# Antibody side chains at the surface of a DUF2958 protein

The target is a DUF2958 domain-containing protein from Bacteroidota.

Target sequence: MKLYTQAQYEQLIKNGQNRGKDHYPVIKLFMPGTGCTWLITELDPEEPDLAFGLCDLGMGFPELGYVSLDEISSVKTRWGLGVERDLHFEAKYPISVYASAARSRDCITEDDTILSRFLKKKPPGCTPS

Starting antibody Fv, with its heavy (H:) and light (L:) chains each numbered sequentially: VH: DVQLQESGPSLVKPSQTLSLTCSVTGDYVQDNAWSWIRKFPGNRLEYMGYVNILGHTYYNPSLKSRISITRDTSKNQYYLDLNSVTTEDTATYYCANGRLEYWGQGTLVTVSA VL: DIVLTQSPATLSVTPGNSVSLSCRASQSVGVRLHWYQQKSHESPRLLIKADSVLASGIPSRFSGSGSGTDFTLSINSVETEDFGMYFCQQSEELPPTFGGGTKLEIK

Every structure and binding effect described here is computed, and none has been measured.

## CDR-H1 and the loop around the target's Arg78

H:Tyr28 lies against the target's Arg78 and forms a hydrogen bond with it. What follows from the swap H:Tyr28 to Asn?

The variant is predicted to bind far more weakly, and the starting design remains the incumbent, the best so far. The complex cannot be modelled reliably, so its contacts are unknown. Asparagine can form hydrogen bonds too, but it probably lacks the reach and the broad face that tyrosine offers an arginine.

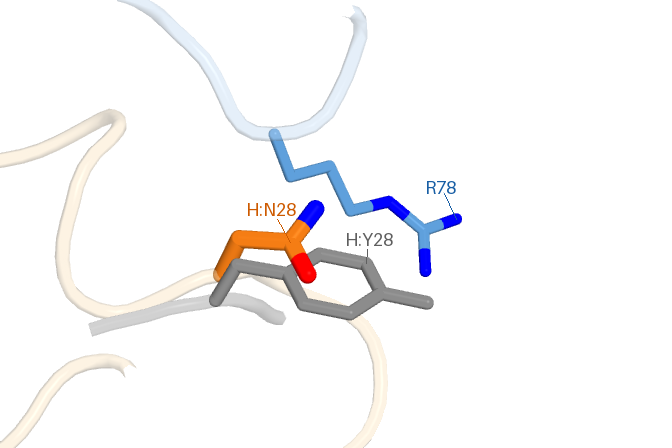
H:Tyr28 to Asn beside the target's Arg78, with the old side chain in gray, the new one in orange and target residues in blue. The close-ups each come from a single predicted structure, whose polar contacts are dashed; a bond that most other predictions lack is treated as absent in the text.

H:Gln30 touches the target's Thr77 and Arg78 and hydrogen-bonds to the backbone of Thr77. With an arginine so near, how does H:Gln30 to Glu fare?

The predicted effect is negative, and the variant's placement is uncertain. Glutamate keeps glutamine's shape but cannot donate a hydrogen bond. If the backbone partner is a carbonyl oxygen, that loss could outweigh any attraction to Arg78.

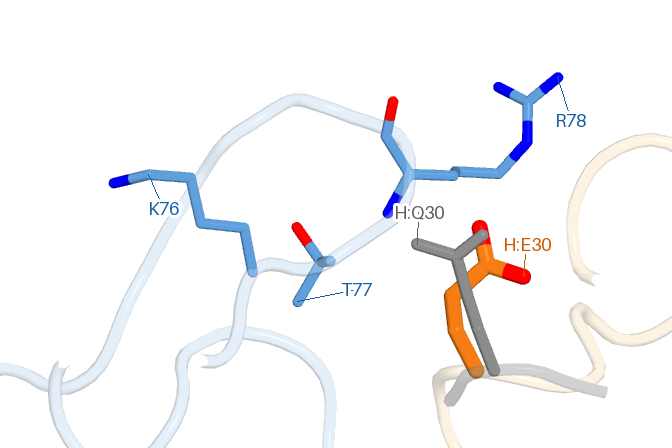
H:Gln30 to Glu, with the target's Lys76, Thr77 and Arg78.

H:Asp31 only grazes the target's Thr34, Thr77 and Arg78. What does a larger side chain do, in H:Asp31 to Tyr?

This swap is expected to hurt. No dependable structure emerges, but the ring may be too bulky, or the aspartate's charge may be useful beside a loop bearing Lys76 and Arg78.

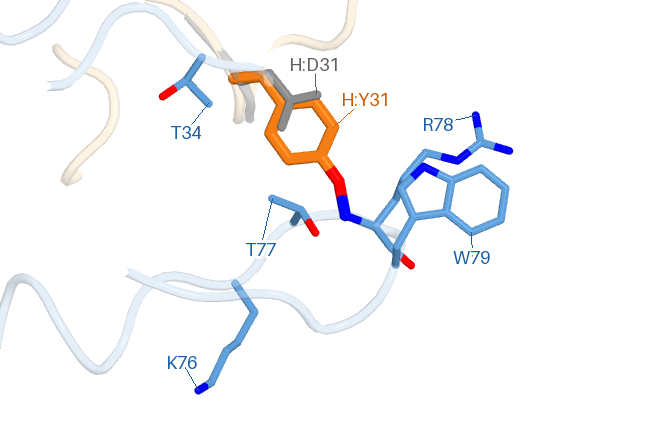
H:Asp31 to Tyr, with the target's Thr34 and Lys76 through Trp79.

## The target's loop from Leu57 to Phe61

In CDR-H3, H:Gly98 makes only faint contact with the target's Met59. How does the design respond to H:Gly98 to Asn?

It is far inferior by the score, with no trustworthy binding geometry. Glycine takes little room and permits backbone angles that most residues resist. Either property could matter in such a short loop.

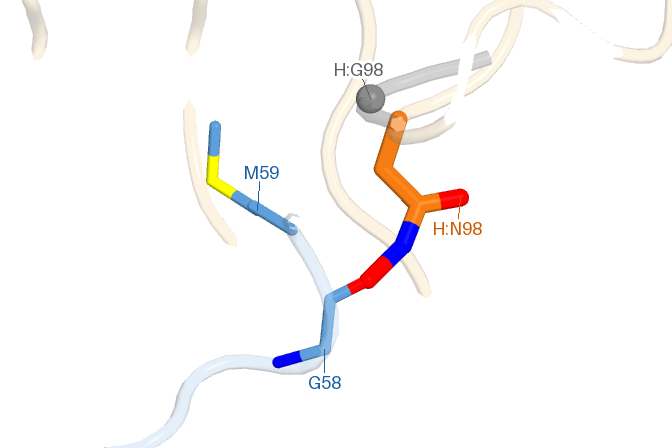
H:Gly98 to Asn near the target's Gly58 and Met59.

H:Asn52, in CDR-H2, rests against the target's Leu57. Given that hydrophobic neighbor, what should we expect of H:Asn52 to Tyr?

The swap is predicted to diminish binding sharply, and the model cannot settle how the partners meet. A hydrophobic neighbor does not guarantee free space, and tyrosine may simply crowd this spot.

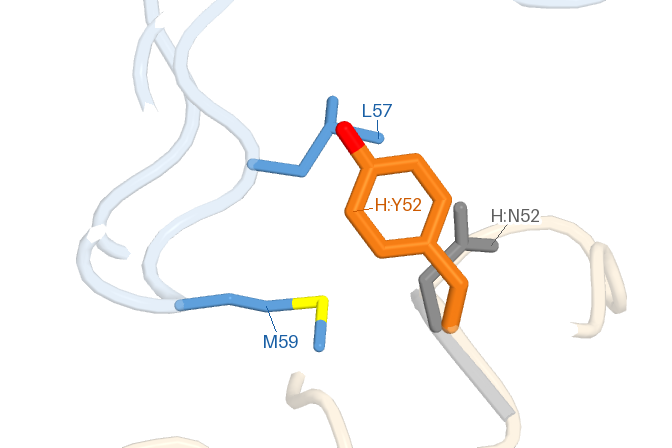
H:Asn52 to Tyr, overlaid on the earlier design's pose, with the target's Leu57 and Met59.

H:Arg99 runs along the target's Gly58, Met59 and Gly60, and hydrogen-bonds to the backbone at Gly58 and Asp106. What happens in a round that tries H:Arg99 to Asn?

Weaker binding is predicted, and the new contacts cannot be read with confidence. Arginine's length and multiple donors let it bridge separate stretches of the target, a span that asparagine is unlikely to cover.

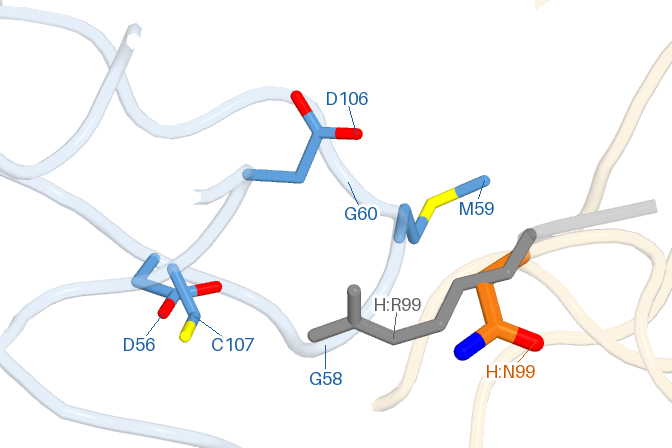
H:Arg99 to Asn, with the target's Asp56, Gly58 through Gly60, Asp106 and Cys107.

In CDR-L3, L:Pro96 sits against the ring of the target's Phe61. What is the effect of L:Pro96 to Gly?

The variant is inferior by the score, and its docking is unresolved. Glycine removes both a nonpolar surface and a restraint on the backbone, so the loop may hold Phe61 less well.

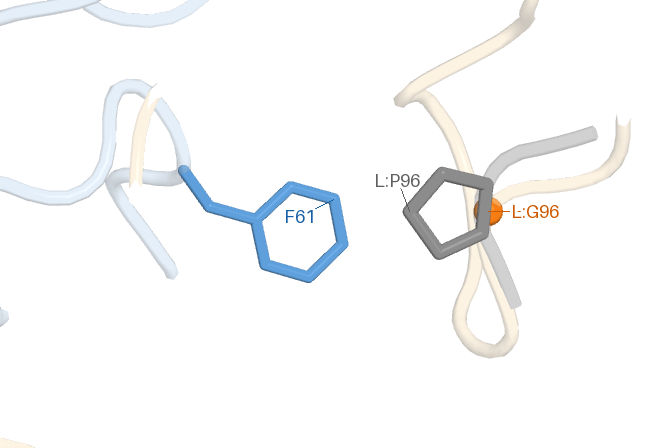
L:Pro96 to Gly next to the target's Phe61.

H:Tyr50, in CDR-H2, presses against the target's Met59. How does another hydrophobic side chain compare, in H:Tyr50 to Leu?

The predicted effect is strongly negative, so the starting design is still the incumbent. No reliable pose is available to inspect. Methionine often associates well with aromatic rings, and a smaller, branched leucine may be a poor substitute for that flat surface.

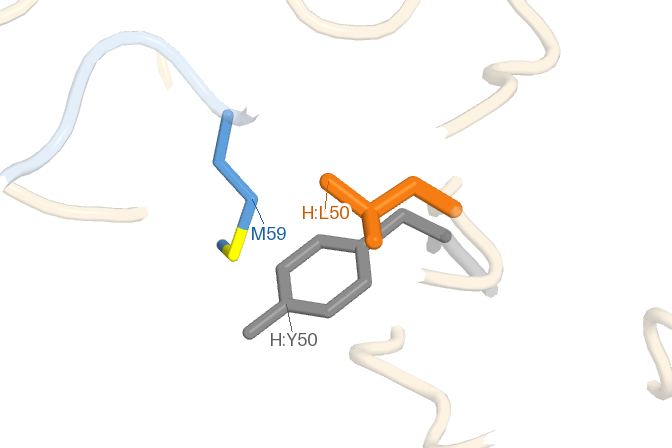
H:Tyr50 to Leu next to the target's Met59.

L:Ser91, in CDR-L3, also touches the target's Phe61. What comes of lengthening it, with L:Ser91 to Gln?

This variant is predicted to bind more tightly and becomes the incumbent. Glutamine keeps the Phe61 contact and adds a hydrogen bond to the backbone of the target's Met59. Elsewhere, L:His34 gains a hydrogen bond to the target's Asp106, while H:Asn52 loses contact with Leu57. The longer amide probably helps by reaching a backbone group that serine cannot.

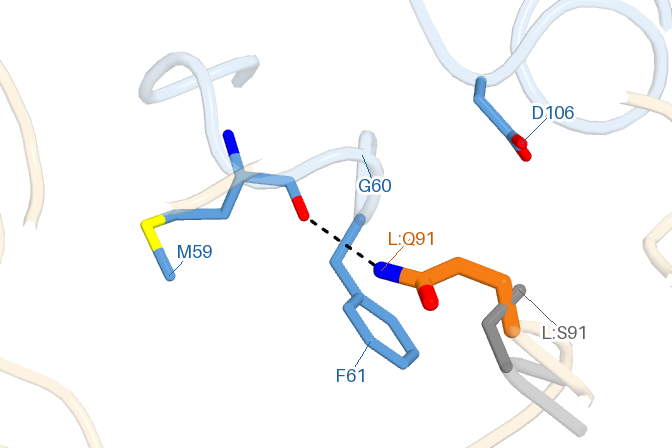
L:Ser91 to Gln, with the target's Met59, Gly60, Phe61 and Asp106.

## CDR-H2 and the patch around the target's Ile72

In the incumbent, H:Leu54 contacts the target's Ile72 and Val75. Which way does H:Leu54 to Phe move the prediction?

It is predicted to boost binding, and it is carried forward alongside L:Gln91. The ring keeps those contacts and extends to the target's Trp38, Leu57 and Glu71. In addition, H:Ile53 meets the target's Val75, and L:Asp51 forms a salt bridge with the target's Arg117. The likely explanation is that phenylalanine fills a broad, mostly hydrophobic patch that leucine only partly covers.

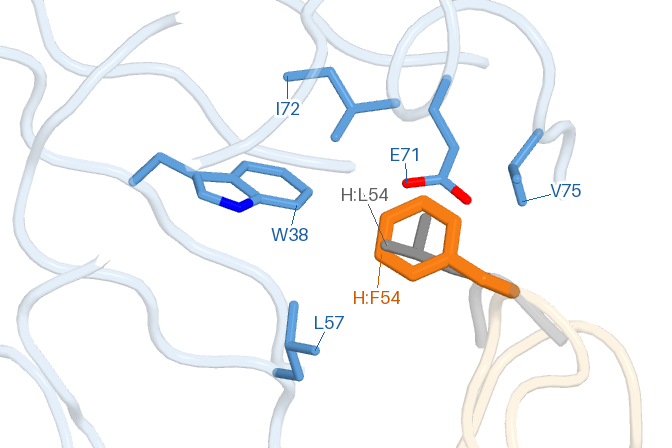
H:Leu54 to Phe among the target's Trp38, Leu57, Glu71, Ile72 and Val75.

Nearby, H:His56 hydrogen-bonds to the target's Glu71. What does a full positive charge bring, in H:His56 to Arg?

The swap is expected to hurt, and histidine stays. Arginine does form a salt bridge with Glu71, so the contacts alone do not explain the result. The cost of ordering a long side chain and stripping water from both charges may exceed the gain.

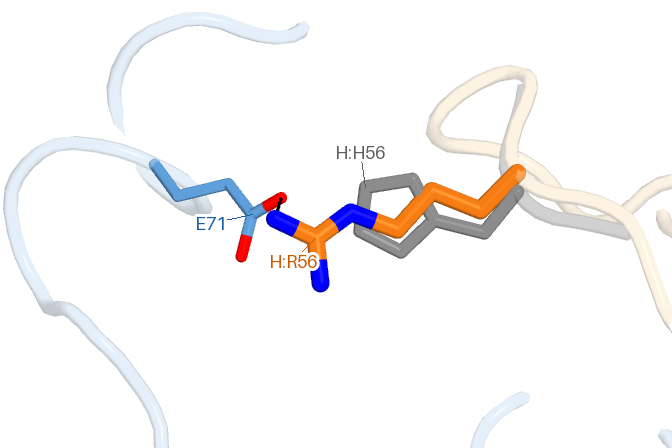
H:His56 to Arg facing the target's Glu71.

## CDR-L2 and CDR-L3

L:Val53, in CDR-L2, just brushes the target's Arg105. What difference does one more carbon make, in L:Val53 to Ile?

The result is inferior by the score. Isoleucine makes only glancing contact with the target's Ser104 and Arg105. Meanwhile the salt bridge from L:Asp51 to Arg117 disappears, and H:Ile53 trades the target's Val75 for Met31. The swap seems to disturb the surrounding fit while adding little of its own.

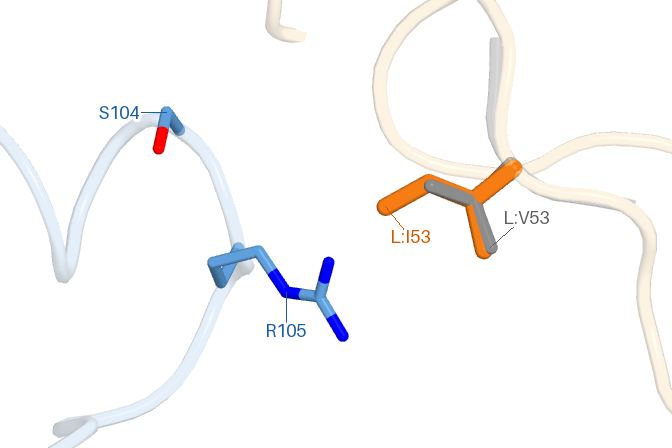
L:Val53 to Ile near the target's Ser104 and Arg105.

Back in CDR-L3, L:Pro96 still lies against the target's Phe61. How does a small, branched replacement behave, in L:Pro96 to Thr?

The variant is predicted to bind more weakly. Threonine makes no lasting contact with the target, and H:Ile53 loses Val75. Together with the glycine result, this suggests that proline's ring supplies a shape or stiffness that neither replacement offers.

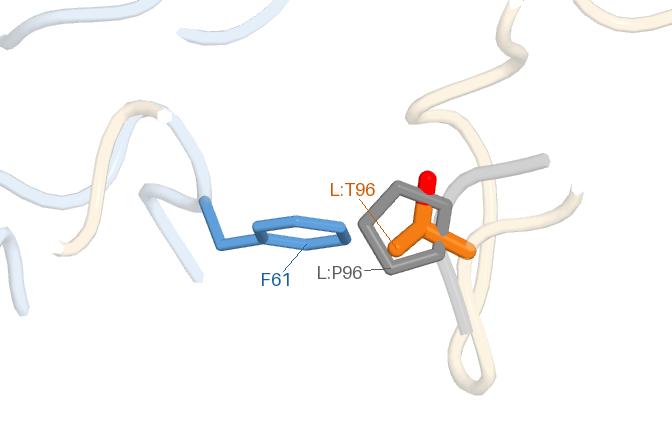
L:Pro96 to Thr next to the target's Phe61.

L:Ser52, in CDR-L2, has no persistent contact with the target. What, if anything, changes with L:Ser52 to Gly?

The predicted effect is strongly positive, and this design takes over as the incumbent. Glycine makes no steady contact either, but its neighbors do. The backbone of L:Ala50 now hydrogen-bonds to the target's Asp106, and L:Asp51 settles against Arg105, forming a salt bridge. On the heavy chain, H:Gln30 gives up its contact with Arg78. Glycine plausibly lets CDR-L2 adopt a turn that presents these neighbors better.

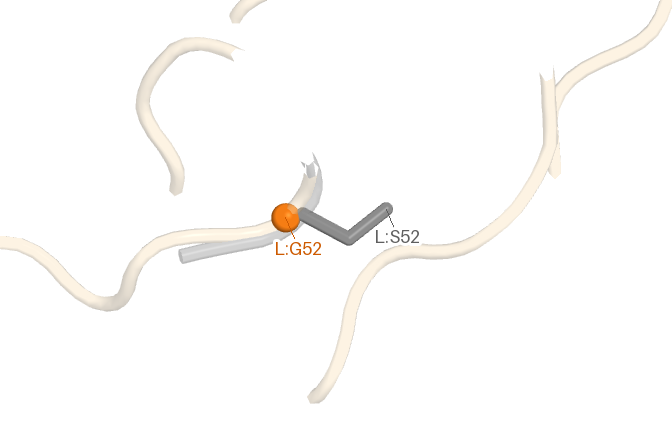
L:Ser52 to Gly, with no target residue close enough to be drawn.

Beside the new glycine, L:Val53 still makes only light contact with the target's Arg105. What does a rigid residue do here, in L:Val53 to Pro?

Much weaker binding is predicted, so valine stays. Proline has no stable contact with the target, and both the L:Ala50 bond to Asp106 and the L:Asp51 salt bridge to Arg105 vanish. H:Tyr28 also loses a contact with the target's Trp79, although H:Gln30 regains Arg78. Both replacements at this position cost L:Asp51 a salt bridge, which suggests that valine helps position the loop. Proline's constrained backbone may disturb it more severely.

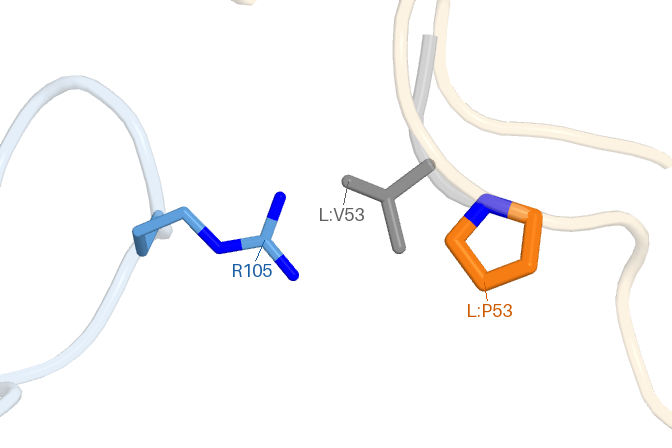
L:Val53 to Pro near the target's Arg105.

L:Leu94, in CDR-L3, nestles against the target's Phe61. How does a pairing of rings work out, with L:Leu94 to Phe?

It is predicted to diminish binding, and the incumbent stands. The new ring only skims Phe61, and a restored contact between H:Gln30 and Arg78 does not compensate. Leucine probably fits this space in a way that a larger, flat side chain cannot.

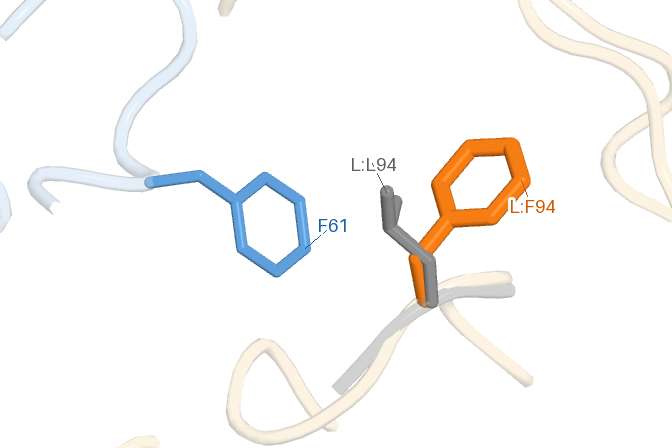
L:Leu94 to Phe next to the target's Phe61.

## What this target wants from a binder

The best design carries L:Ser91 to Gln, H:Leu54 to Phe and L:Ser52 to Gly. It is far superior to the start by the score, and its interface is modelled with confidence.

Its sequence: VH: DVQLQESGPSLVKPSQTLSLTCSVTGDYVQDNAWSWIRKFPGNRLEYMGYVNIFGHTYYNPSLKSRISITRDTSKNQYYLDLNSVTTEDTATYYCANGRLEYWGQGTLVTVSA VL: DIVLTQSPATLSVTPGNSVSLSCRASQSVGVRLHWYQQKSHESPRLLIKADGVLASGIPSRFSGSGSGTDFTLSINSVETEDFGMYFCQQQEELPPTFGGGTKLEIK

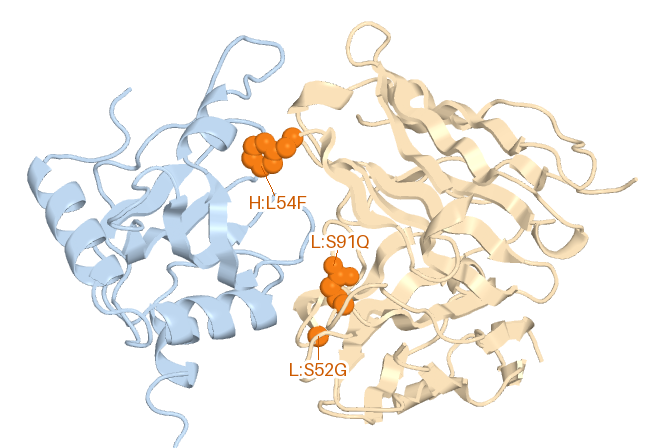
The whole final complex, with the target in pale blue, the binder in pale orange and the side chains that differ from the start as orange spheres.

The predictions favor aromatic rings at particular heavy-chain sites: H:Tyr28 against the target's Arg78 and Trp79, H:Tyr50 against Met59, and H:Phe54 in the patch lined by Trp38, Leu57, Ile72 and Val75. Near the target's Phe61, they prefer the compact L:Leu94 and L:Pro96, although the proline is no longer a clear contact in the final model.

They also favor long polar side chains that reach the target's backbone: H:Gln30 at Lys76 and Thr77, H:Arg99 at Gly58 and Asp106, and L:Gln91 at Met59 and Gly60. Histidine is preferred over arginine at H:56, opposite the target's Glu71.

Along the target's Arg103 to Asp106, the modelled light chain supplies complementary charges, with L:Glu92 meeting Arg103, L:Asp51 meeting Arg105 and L:Arg32 meeting Asp106. None of those positions is swapped directly, but the predictions favor L:Gly52 and L:Val53, apparently for the way they arrange CDR-L2.

The predictions argue against added bulk at H:Asp31, H:Asn52, H:Gly98 and L:Leu94, against a negative charge at H:30, and against proline at L:53. A ring or a charge that suits the nearest target residue is not enough, because the whole loop has to accommodate it.